# Shaping a nanobody against HxsD

The target, the His-Xaa-Ser system protein HxsD from Alteromonadales: MNGIKIRDISNTEVVVIDTNMYSLAEVQASAYLYTEFASFNFKSEKDSIAVEIVSFPNSDLRADDISHLFKNQLFMESLRTTISKKTEIERNLILAYAFSNTPLVG

The starting binder, a 117-residue nanobody: EVQLVESGGGLVQTGGSLRLSCTASGSDFDVIVMGWYRQVPGTQYELVAGITFWGTTTYEDSVKGRFTISRDNAKNTLYLQMNSLKPEDTGMYYCAGLTVEEEDDSWGQGTQVTVSS

This is the structural model for those sequences.
């Protein structure tokens, strides 16, 4: 067929997210930023989440614009998660070192 | 890969009605978006109506108010109720569907709809 795709409806986009790459928490956090402009519906599959994005009639942003912004935000949320985990480890090491230099029994 | 089988096409007079059906099978995944395309010979395919797993619908402007798309997710079946048919609605109607595993829509074989004046 000529490459026409049914997912490309003017006020609706359906995006598939690989859950081996992104967590549900990251997907939800990314969608949250755009709930002023669109409604979001989710369907879990084995290794993916299907996300329906429906832009509101009064929104300045179309669903395809929102889908691109959402995907970019999803990448940023995954980076935030990675940095947070690394920083937590480093912070715990600093606290452990501080306790080793402080007399607890006196 | 999802397999789609259409039925319900035929010849009908102007002002008449037809109901198209399409059953999806052969995939372990639900069909997350389904729709109907049509082609008048020698023209581009056009999206007639689409529906998502969650029930969000869209319609081509020329069919709004006359056609109704619906789906039964438990049966993986898509329907198109076509009322107040016009000769301009004549064409080959294709069911299309998409699962999470696929980059492109899967299409059925098509069913002919002919509306006589």

The site includes a target loop carrying I4, K5, I6 and R7, and strands carrying V14, V16, K43, E45, A50 and E52. The nanobody meets this mix of hydrophobic and charged residues with its framework and its three binding loops, CDR1 to CDR3. Numbering runs sequentially along each chain rather than by an antibody scheme, and all swaps are in the binder. Every structure and binding effect here is computed, not measured.

## CDR1 and CDR3

Q: How does I32Y change affinity for the target?

A: It is predicted to fall far below that of the starting design. In CDR1, I32 rests against the target's small A50, and with tyrosine there is no reliable pose. The larger ring may not fit.

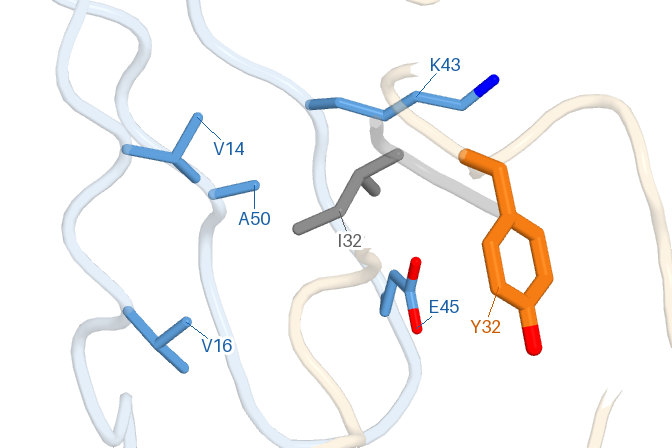
I32Y near target V14, V16, K43, E45 and A50, with the old side chain gray, the new one orange and target residues blue. In every panel, a dashed line is a polar contact in that particular model; only those that persist from model to model count as bonds in the text.

Q: Is binding preserved, improved or reduced following G97D+L98V?

A: Greatly reduced, the prediction says. In CDR3, G97 grazes target I6 and L98 lies against target R7, but the variant finds no convincing placement. A charge beside hydrophobic I6 could be costly, though the two swaps cannot be judged separately.

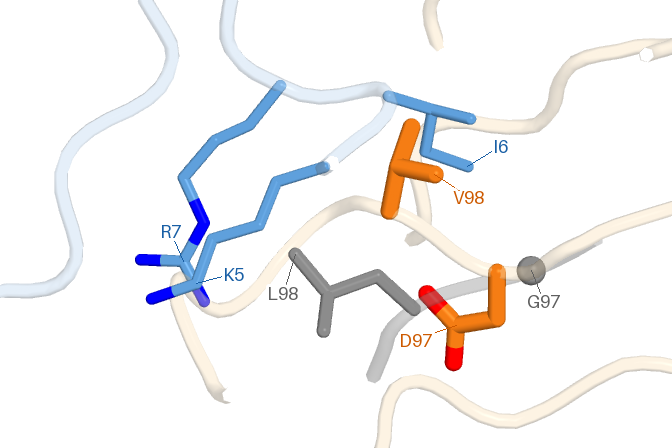
G97D+L98V laid onto the earlier design's pose, with target K5, I6 and R7.

## CDR2 and the target residues around it

Q: What does F53E do to affinity?

A: It lowers predicted affinity. The binder's F53 leans on target K43. Glutamate keeps that contact and adds a salt bridge, while framework W107 loses target M1. A ring along the lysine's hydrocarbon stem may be worth more than a charge pair.

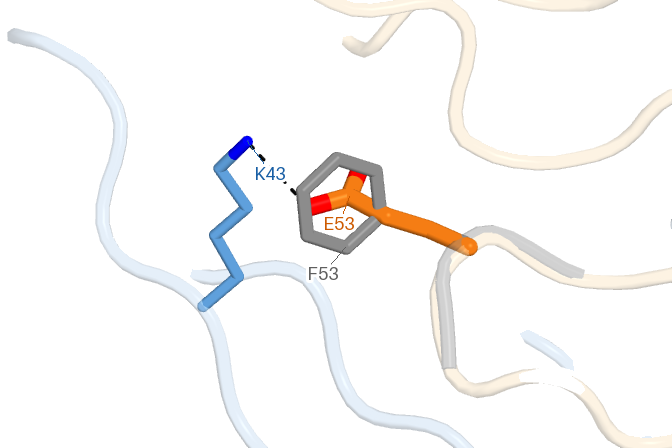
F53E beside target K43.

Q: How does W54R change affinity?

A: A large drop is expected. The binder's W54 spans target N41, F42, K43, A50 and E52, and arginine leaves the pose uncertain. A flexible, charged chain probably cannot replace so broad a ring, especially beside a lysine.

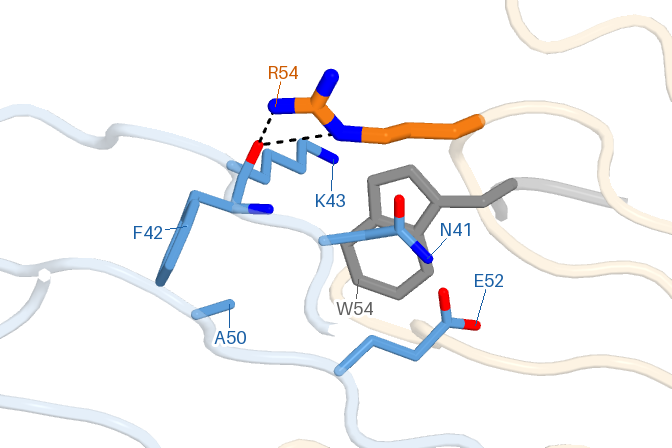
W54R among target N41, F42, K43, A50 and E52.

Q: Is binding preserved, improved or reduced following F53R?

A: Modelled binding is sharply reduced. The ring that lies on target K43 is gone, and no dependable pose emerges. Repulsion between arginine and that lysine could explain why this fares worse than glutamate.

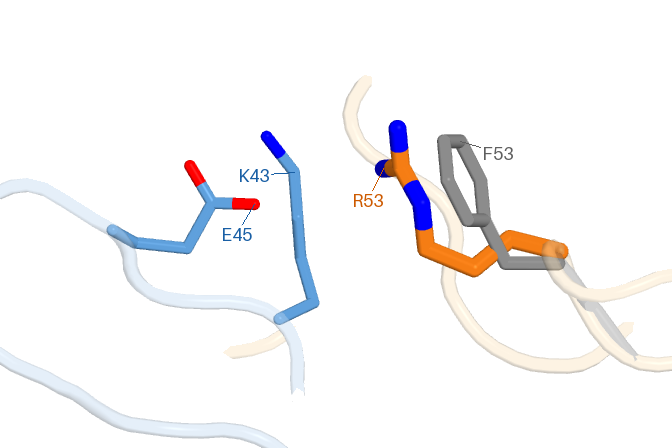
F53R near target K43 and E45.

Q: Can you tell me what T52P does to affinity?

A: It lowers computed affinity a great deal. The binder's T52 touches and hydrogen-bonds to target E52, whereas the proline variant cannot be placed with confidence. Proline lacks the hydroxyl and may also distort CDR2.

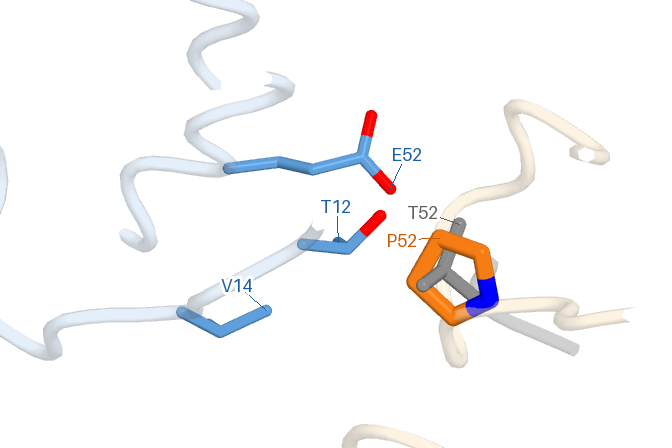
T52P with target T12, V14 and E52.

Q: How does F53W change affinity?

A: It is predicted to raise it, and this replaces the start as the best design so far. Both rings lie against target K43. Tryptophan's larger, electron-rich face plausibly suits the lysine's stem and positive tip better.

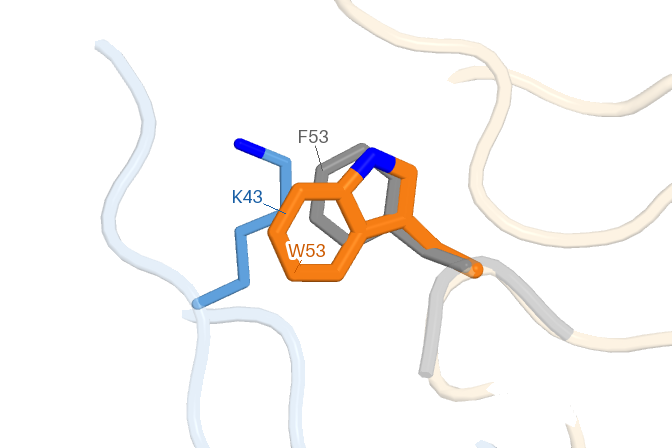
F53W beside target K43.

Q: Is binding preserved, improved or reduced when G50S+T58E is added?

A: Improved in the prediction, so both swaps join F53W in the best design so far. The binder's G50 has no steady contact, while serine brushes target I6 and I9. Position 58 trades target I9 for packing on S10 and hydrogen bonds to T12 and the N11 backbone.

Elsewhere, framework L47 gains target I4, binder Y45 and W107 lose target M1, and binder T56 loses its packing on target T12. The new hydrogen bonds may help, but neither swap can be credited alone.

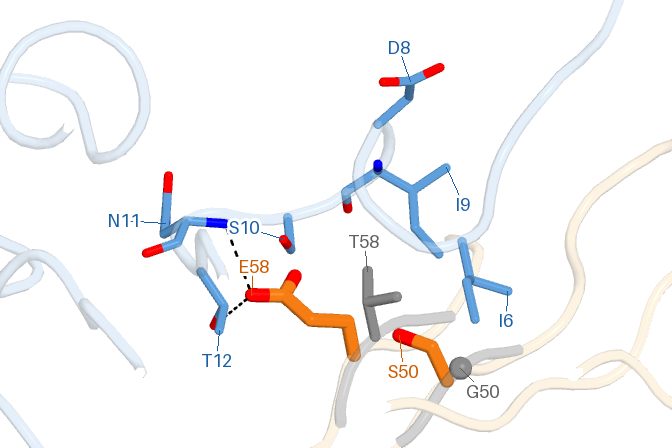
G50S+T58E with target I6, D8, I9, S10, N11 and T12.

## Contacts around the target's I6, K43 and E45

Q: What does V33I+V100P do to affinity?

A: Predicted affinity falls far below that of the best design so far. In CDR1, I33 keeps valine's contacts with target I6 and V14. In CDR3, P100 keeps target E45 but loses V16, and framework L47 leaves target I4. Lost hydrophobic contact or a stiffer loop may matter, though either swap could be responsible.

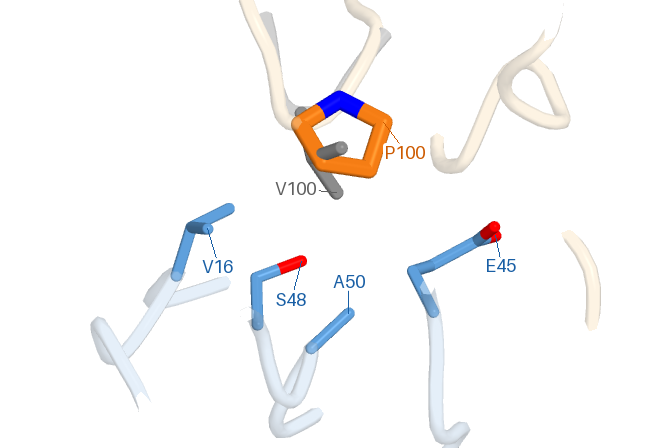
V100P near target V16, E45, S48 and A50.

Q: How does F29I+E103Y change affinity?

A: A steep fall is predicted. Binder position 29 still touches target E45, while position 103 keeps its backbone hydrogen bond to target R7 and adds packing on K5. These contacts do not explain the loss.

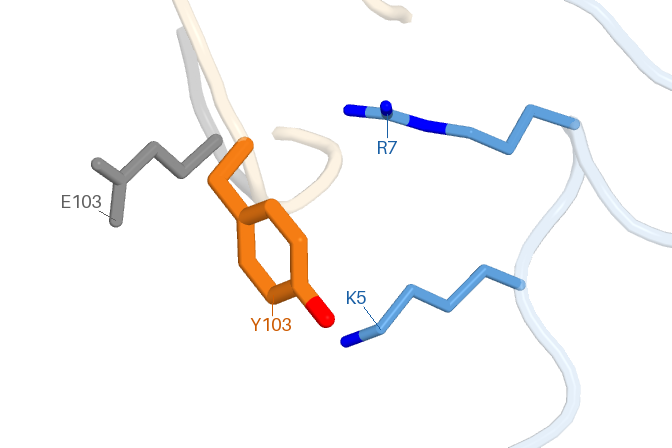
E103Y with target K5 and R7.

Q: Is binding preserved, improved or reduced following D105Y?

A: It is expected to be reduced. D105 in CDR3 sits against target I6, but tyrosine makes no lasting contact. The pose shifts and framework L47 loses target I4 and I6, suggesting that the ring is too bulky for the earlier arrangement.

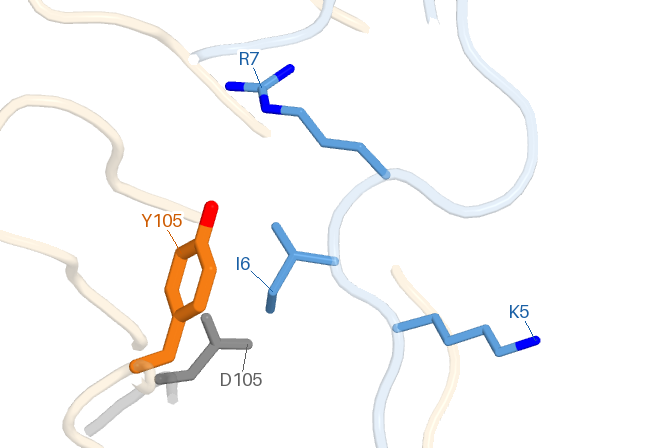
D105Y near target K5, I6 and R7.

Q: Can you tell me what W53F does to affinity?

A: It lowers modelled affinity, so W53 stays. Phenylalanine still meets target K43, though framework L47 loses target I4. This reversal supports the preference for the larger ring, now with S50 and E58 present in the binder.

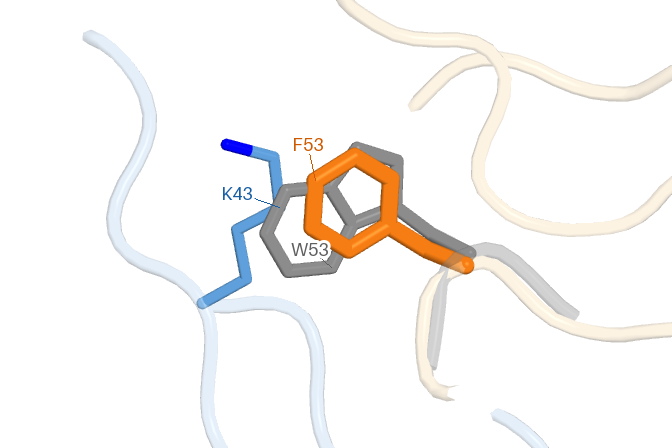
W53F beside target K43.

## CDR3 along the target's I6 and R7

Q: How does E103I change affinity?

A: It is predicted to lower it. The binder's E103 makes a backbone hydrogen bond to target R7, which isoleucine only skims. The branched side chain may disturb the backbone, or the negative charge may be useful near target K5 and R7. The charge explanation would also fit the design containing E103Y.

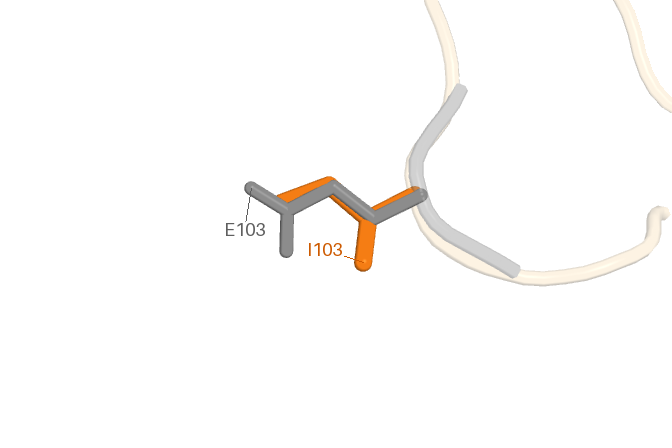
E103I, with no target residue close enough to be drawn.

Q: Is binding preserved, improved or reduced following L98W?

A: Computed binding is improved, and the swap joins the best design so far. At this stage the binder's L98 only lightly contacts target I6 and R7. Tryptophan presses against both and reaches target V14 and V16, while binder V33 gains target R7. The ring appears to fill a largely hydrophobic space between loop and strand.

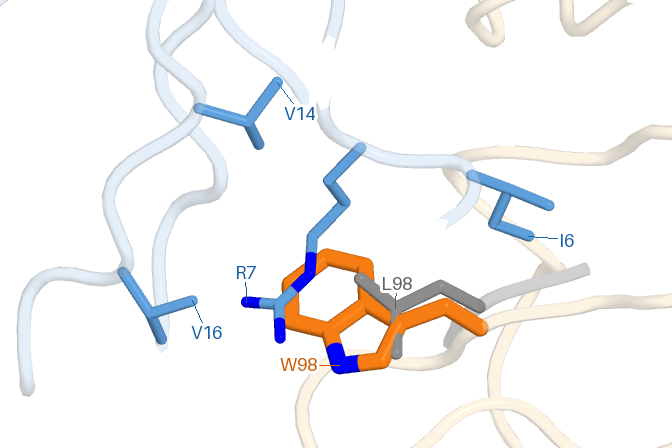
L98W among target I6, R7, V14 and V16.

Q: What does A96I do to affinity?

A: It lowers expected affinity. The binder's A96 fits against target I6, whereas isoleucine merely grazes R7. Framework Y37 loses its hydrogen bond to the target's I4 backbone, and L47 loses target I4 and I6, although binder E58 gains packing on target S10. The added bulk probably nudges the target loop off the framework.

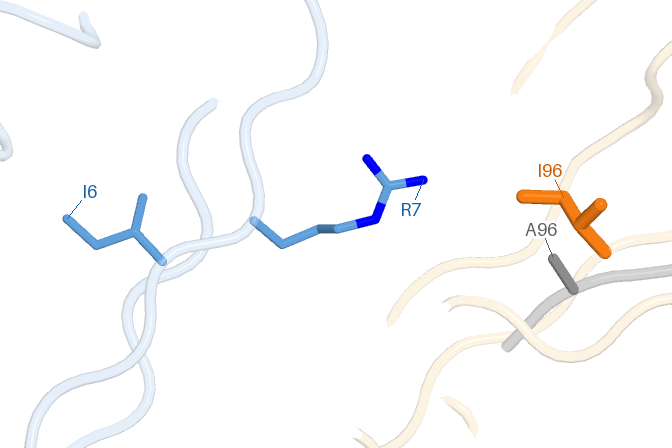
A96I with target I6 and R7.

## CDR1 and CDR2 across the strands

Q: How does I32L+T56N change affinity?

A: The prediction is a decrease. The binder's L32 keeps isoleucine's contacts with target K43 and A50. Position 56 exchanges its hydrogen bond to target E52 for one to T12, plus packing on V54. Binder D105 gains target K5, but W98 loses target V14. Either lost contact might matter, and neither swap is tested alone.

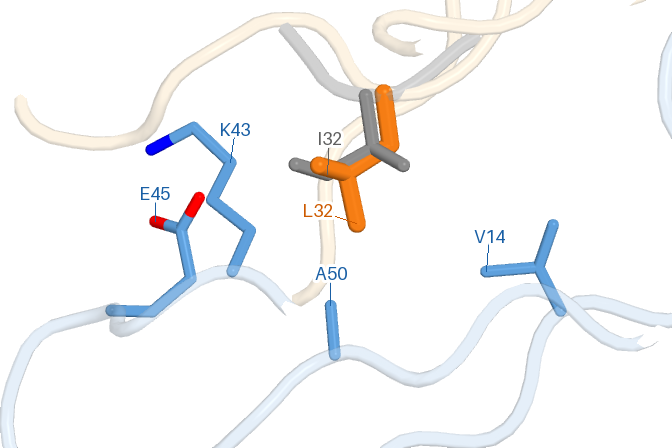
I32L near target V14, K43, E45 and A50.

## The whole interface

The best design overall carries G50S+F53W+T58E+L98W. It is predicted to bind far better than the start, and its interface is modelled with confidence.

Its sequence: EVQLVESGGGLVQTGGSLRLSCTASGSDFDVIVMGWYRQVPGTQYELVASITWWGTTEYEDSVKGRFTISRDNAKNTLYLQMNSLKPEDTGMYYCAGWTVEEEDDSWGQGTQVTVSS

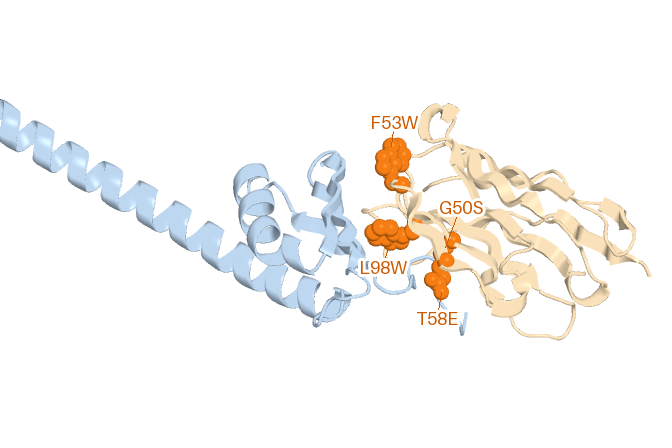
The final complex, with the target pale blue, the binder pale orange and side chains that differ from the start as orange spheres.

On this target, the predictions favor broad aromatic side chains at three binder positions: W53 on target K43, W54 across target N41, F42, K43, A50 and E52, and W98 over target I6, R7, V14 and V16.

They also favor polar partners nearby, with binder T52 and T56 hydrogen-bonding to target E52, and E103 making a backbone hydrogen bond to target R7. Binder S50 and E58, supported only as a pair, end up hydrogen-bonded to the target's I6 backbone and S10, respectively. Compact A96 and D105 seem to let target I4 and I6 settle against the framework. Salt bridges from binder D30 to target K43 and from binder D104 to target K5 appear at both start and finish, but their worth is untested.

The predictions argue against charge at binder position 53, arginine at 54, proline at 52, isoleucine at 96 or 103, and tyrosine at 32 or 105. They favor added bulk where it can lie along a lysine or reach more hydrophobic surface, and disfavor it where a smaller side chain already appears to fit.